Designing a minibinder against an Agrobacterium DUF7352 protein

The binder covers a patch of beta strands and neighboring loops on the DUF7352 domain-containing protein from Agrobacterium. The strands present leucines and valines, while the loops add histidines, glycines and an asparagine. The binder is a helical protein of 79 residues.

Target sequence: MAIAVHKQSIDLNKDVQSDSTVTLKLPPWSEILAIAEQEVGSGRLAVWYRCNPGLPSDCDRTIHVVGIGHPCPPKVKARYISTILLHGGSLVLHFFEEAA

Starting binder: LSYKYVSKFFKSEASKRILVKYADKEEFYGNSDKIVDDIVDDIMKNLKVDVSEKELKEAFRKSIKLLYFLAVQLKAESQ

Predicted starting complex, target first:
């Protein structure tokens, strides 16, 4: 079984729900590696993950987008992924994956 | 937000104060049109821009969720 690193995109303006979450569809047993702005200034984020590319991307994974001053999910319910600095560091967003 | 608008917006203390004023979810989204209008008015008055007022308003409306994240951040940083 070949394991690969694949990428999906998040558009922060379109994909973030009112509860500050994003749902990604990934293959079963995928490991989210990082989230970052691939092209600086674009507002489009890349999500990299390890996966078996032979499996269908039909598992929902919930990511919390947490800004400074916003509520953060408790540690027991969410795993930290990464922090991104937007607009030269003027806006800071933290990303956590909700635990299953 | 396009690169040109973003760099000019983040230089404006008046626009930052507008965001801090509405740094509550219901207040922000209940006043989103006014917030965008006030920010765009500040930019058009105080900065040299090469896009129309209409284009600038549309750009900020498309980024409204990022503006909300920024509003709450700016309020937290001011305290």

All structures and binding changes here are computed predictions, not measurements. Each step edits the parent sequence, meaning the best design so far. Residues belong to the binder unless marked as the target's.

Step 1 makes L66F and A76R in helix 4. L66 rests against target L12 and L91, while A76 grazes target I68 and G69. The pair is predicted to be strongly deleterious. No reliable bound arrangement emerges; either larger side chain might crowd the interface.

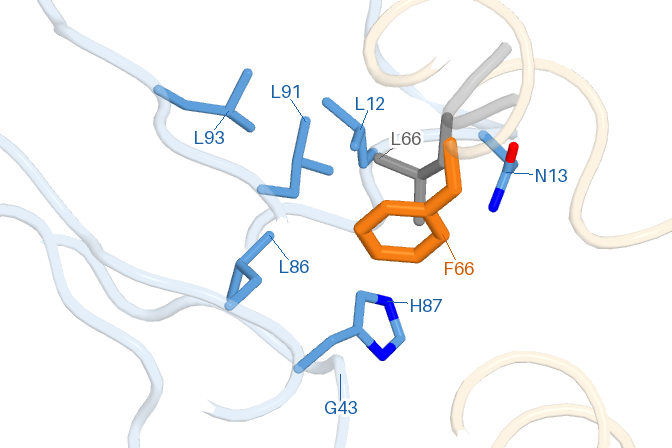
L66F near target L12, H87 and L91, with the old side chain gray, the new one orange and target residues blue. These views use one predicted model apiece and draw its polar contacts as dashes; a bond that most other predictions lack is treated as absent in the text.

Step 2 tries L70I, at a helix 4 leucine lying against target L91. This ranks lower. Isoleucine keeps that contact, but L66 loses its own with target L91. Branching nearer the backbone may disturb the local packing.

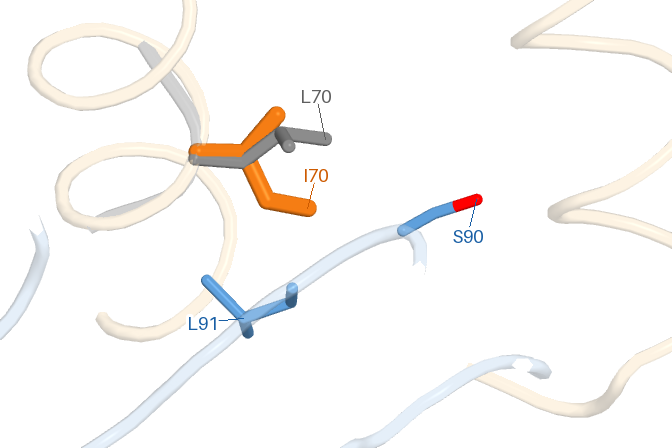
L70I beside target S90 and L91.

Step 3 combines L70I with F10M in helix 1, where F10 leans on target H87 and S90. Predicted binding is reduced. M10 only brushes target S90, and I70 still meets target L91. Since L70I ranks lower alone, the cost of losing the ring is unclear.

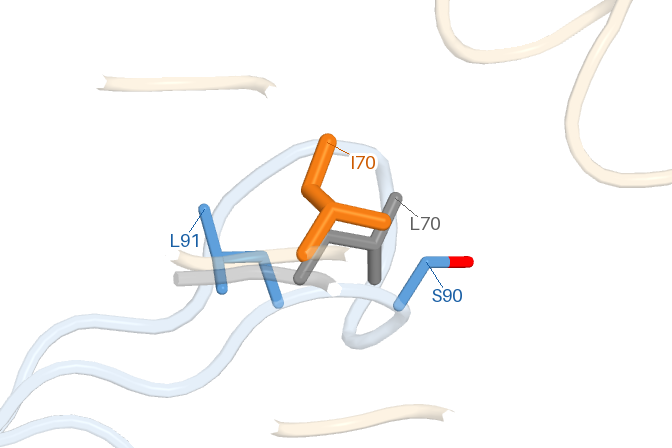
L70I in the double variant, with target S90 and L91.

Step 4 is Y68F, removing the hydroxyl from a helix 4 tyrosine in marginal contact with target H70. The variant is predicted to bind far worse. It cannot be placed confidently on the target, which so slight an original contact does not explain.

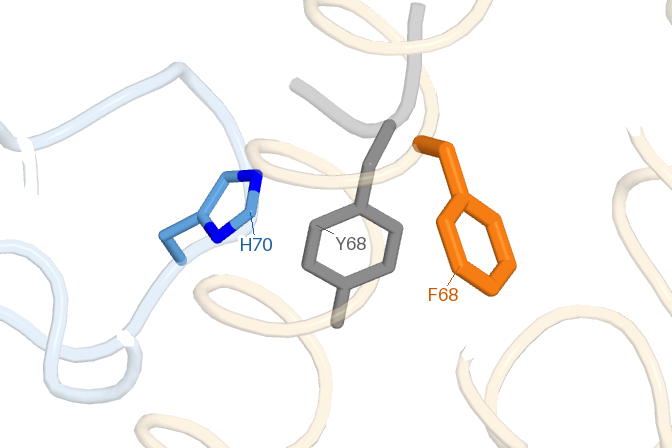
Y68F overlaid on the parent pose, near target H70.

Step 5 pairs L66Q with F69Y. L66 touches target L12 and L91, and F69, a turn further along, sits against target V65, H70 and L93. Predicted binding is greatly improved, and this becomes the parent sequence. Y69 keeps the ring's contacts, adds target G67, and hydrogen bonds to target S20 and the backbone of target V65. Q66 retains the leucine's packing, hydrogen bonds to target H87, and bonds through its backbone to target N13. S7 also gains a hydrogen bond to target H87. Both edits plausibly satisfy polar groups around a hydrophobic patch without sacrificing packing, though neither can be credited alone.

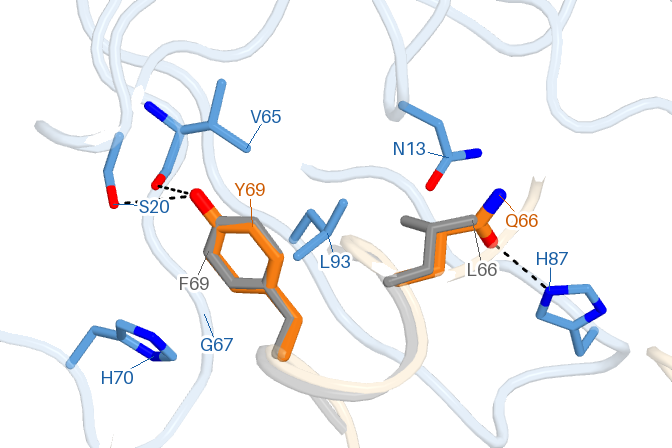
F69Y and L66Q among target N13, S20, V65, H70, H87 and L93.

Step 6 introduces S63Y in helix 4, where serine scarcely reaches target N13. The edit is predicted to be beneficial and joins L66Q and F69Y in the parent sequence. Y63 lies against target N13, Q66 gains a side-chain hydrogen bond to that asparagine, and Y3 bonds to the backbone of target H87. The ring probably covers loop surface that serine leaves exposed.

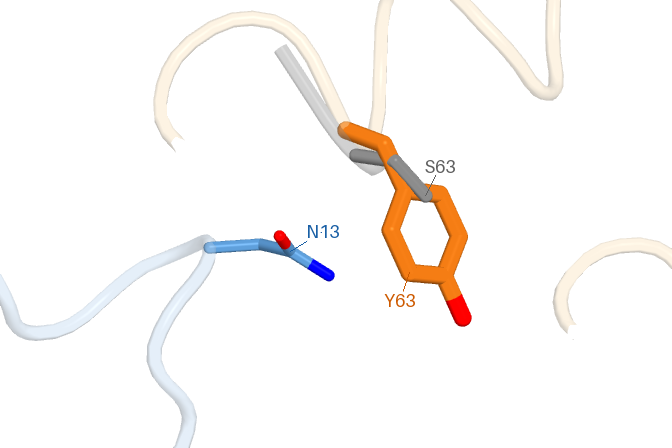
S63Y next to target N13.

Step 7 makes Q66Y and V72F. Q66 hydrogen bonds to target N13 and H87 and touches target L91, while V72 in helix 4 rests on target G69 and H70. The result ranks far lower. Y66 contacts target L12, L86 and L91 and bonds to the backbone of target G43, but the glutamine's hydrogen bonds are gone, and F72 loses target G69. Together with step 1, this suggests that position 66 disfavors aromatic rings, although each case includes a second edit.

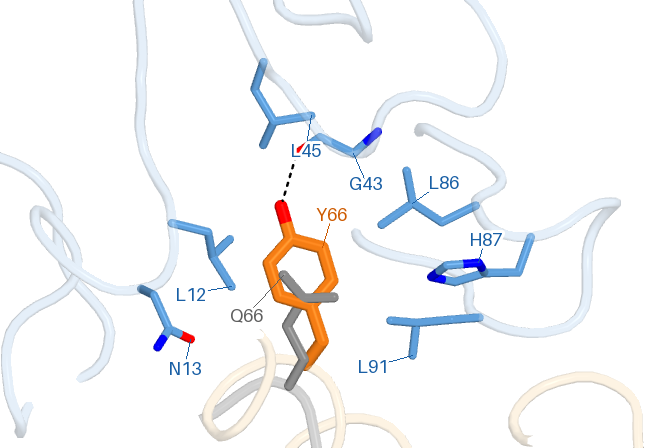
Q66Y among target L12, N13, G43, L86, H87 and L91.

Step 8 tries Y69K, replacing the tyrosine that bonds to target S20 and V65 and nestles against target G67, H70 and L93. This is expected to hurt badly. No dependable pose is found. Lysine likely cannot reproduce the ring's flat packing, and would bring charge into a largely nonpolar spot.

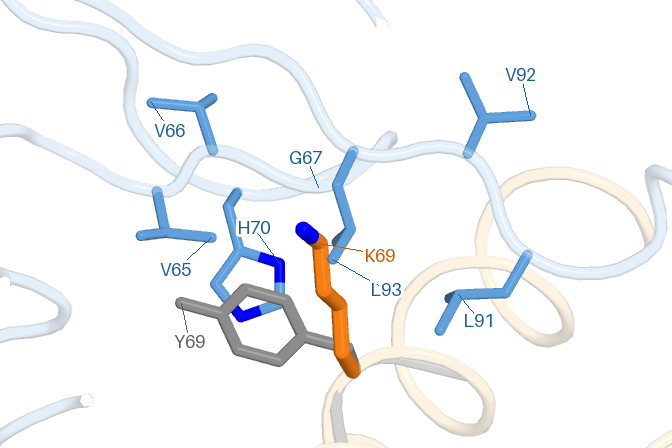
Y69K overlaid on the parent pose, with target V65, G67, H70 and L93.

Step 9 combines Y3L and A76M. Y3 in helix 1 covers target G41, S42, G43 and H87, bonding to the histidine's backbone; A76 skims target I68 and G69. Predicted binding is sharply reduced. L3 meets target L55, outside the original site, and M76 finds no lasting partner. The binder appears to shift, perhaps for lack of its tyrosine anchor, but either edit could be responsible.

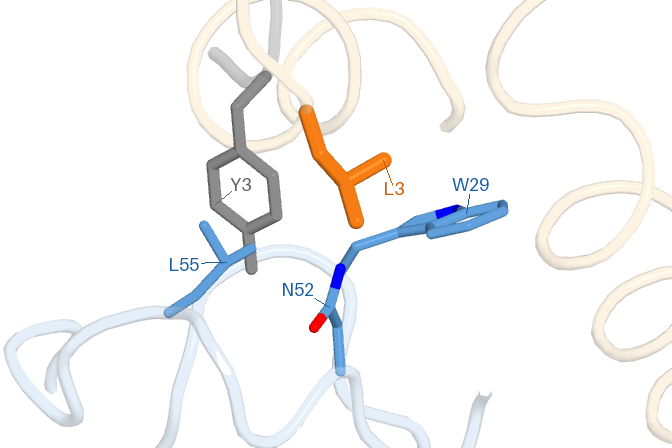
Y3L with the parent binder overlaid on the new pose, near target W29, N52 and L55.

Step 10 makes K62A and Y69S. K62 in helix 4 lightly touches target N13, while Y69 occupies the patch around target S20, V65 and L93. The variant is predicted to bind worse. A62 stays marginal, and S69 offers only a backbone hydrogen bond to target H70. Losing the ring is the likelier cause, consistent with Y69K.

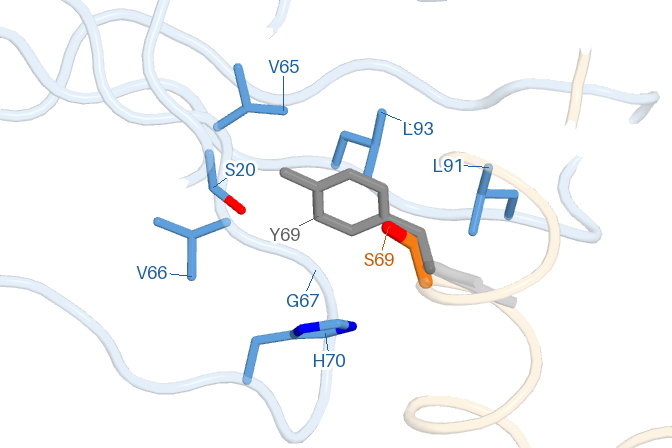
Y69S with target S20, V65, H70 and L93.

Step 11 is Y63R, exchanging the ring that lies on target N13. It ranks lower. Arginine makes only glancing contact there, as serine did, so a broad aromatic face seems to matter more than length.

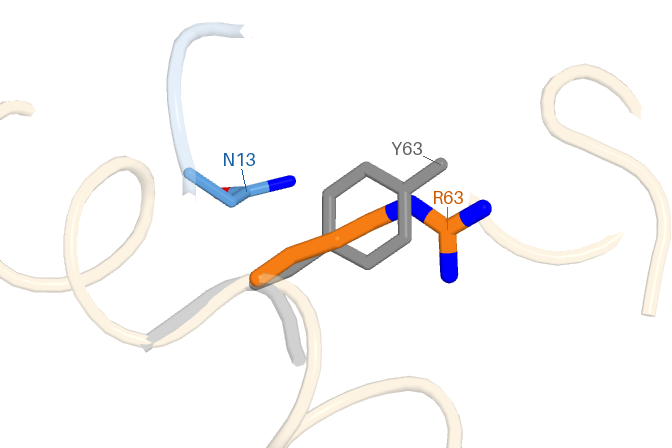
Y63R beside target N13.

Step 12 pairs Q73L with E77Q near the end of helix 4. Q73 contacts target I68 and hydrogen bonds to the backbone of target S90 and V92, whereas E77 just brushes target I68. Together they are predicted to be highly deleterious. The binder's placement becomes uncertain. Leucine's side chain cannot make those hydrogen bonds, so it is the main suspect, though E77Q is not excluded.

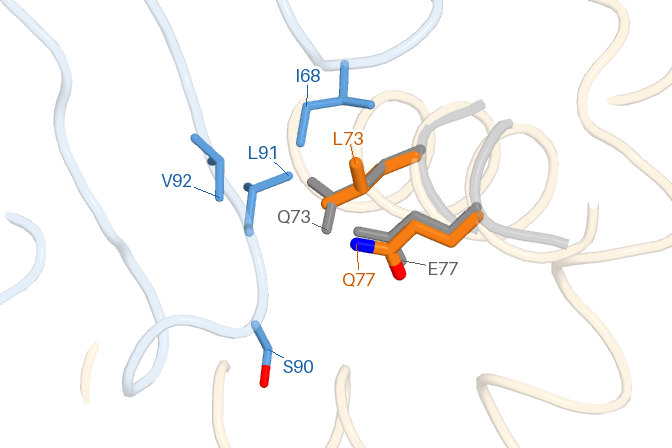
Q73L and E77Q overlaid on the parent pose, with target I68, S90, L91 and V92.

Step 13 tries K11G, at a helix 1 lysine on the fringe of target H87, G88 and S90. The edit is expected to hurt. G11 grazes only target S90, and the bonds from Q66 to target N13 and from Y3 to the backbone of target H87 disappear. Glycine may loosen the helix.

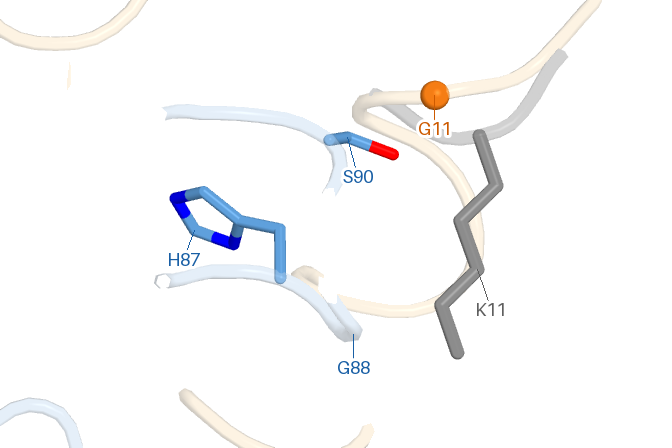
K11G near target H87, G88 and S90.

Step 14 makes V6A in helix 1, where valine has only faint contact with target H87. This ranks much lower. Alanine's contact is similarly faint, but Y3 loses target S42 and G43 and its bond to the backbone of target H87. Valine may help position Y3 or its helix.

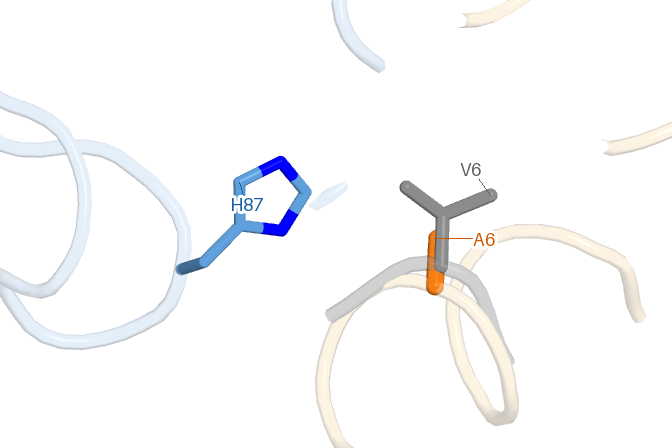
V6A beside target H87.

Step 15 introduces K65S in helix 4, where lysine hydrogen bonds to the backbone of target N13 and V16. Predicted binding is greatly reduced. S65 bonds instead to target N13 and the backbone of target L12, while S7 loses its bond to target H87. Serine's short reach may force the binder to sit differently.

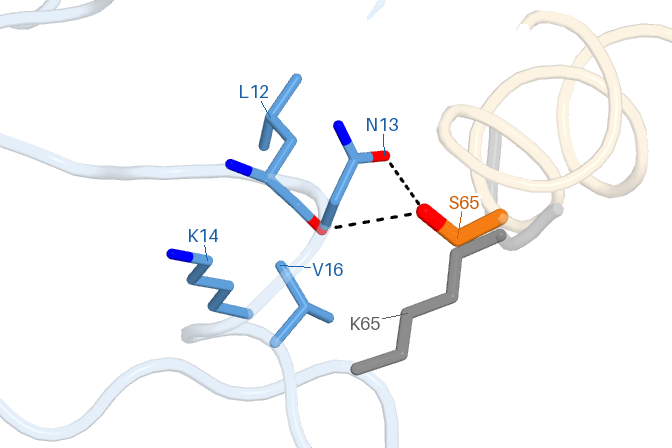
K65S with target L12, N13, K14 and V16.

Step 16 combines S7D and K62Y. S7 in helix 1 touches and hydrogen bonds to target H87, and K62 hardly reaches target N13. The pair is predicted to be about neutral, so the parent sequence stays. D7 still bonds to target H87, while Y62 bonds to target D11 and rests on target N13 and K14. These gains may be offset by Y3 and K65 losing their bonds to the backbone of target H87 and N13, respectively.

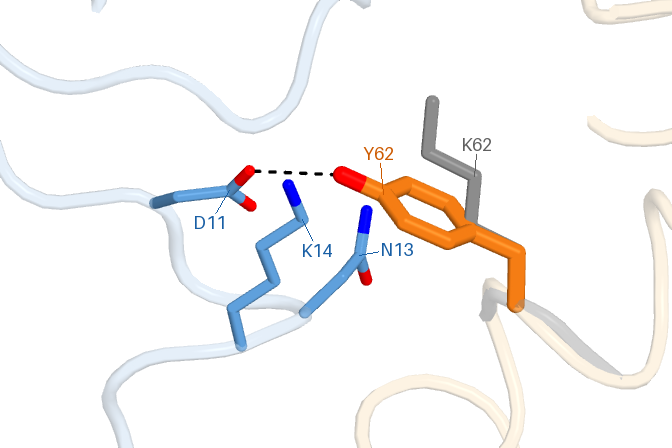
K62Y near target D11, N13 and K14.

The best design comes from step 6. It carries S63Y, L66Q and F69Y, has a confidently modelled interface, and is predicted to bind far better than the starting binder.

Final binder: LSYKYVSKFFKSEASKRILVKYADKEEFYGNSDKIVDDIVDDIMKNLKVDVSEKELKEAFRKYIKQLYYLAVQLKAESQ

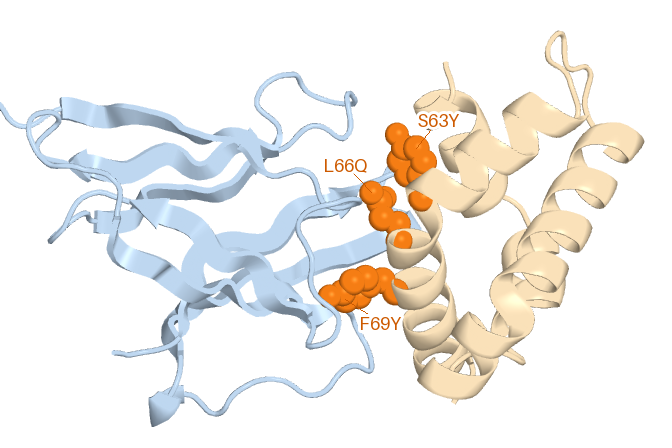
The final complex, with the target pale blue, the binder pale orange, and the S63Y, L66Q and F69Y side chains as orange spheres.

Against this target, the predictions favor side chains that both pack and hydrogen bond, often to exposed backbone. Helix 4 carries most of the interface: tyrosine at 69 for the patch around target S20 and V65, glutamine at 66 between target N13 and H87, and an aromatic ring at 63 over target N13. Long polar side chains, K65 and Q73, reach the target backbone, with compact V72 alongside. Helix 1 surrounds target H87 with Y3, F10 and a small hydrogen-bonding residue at 7.

The predictions argue against removing the rings at 63 and 69 or shortening K65. Less certainly, because the edits are paired, they disfavor aromatics at 66, more bulk at 72 or 76, and leucine at 3 or 73. They also favor keeping V6, K11, Y68 and L70, where the tested replacements are expected to hurt even though these residues make little direct contact in the final complex.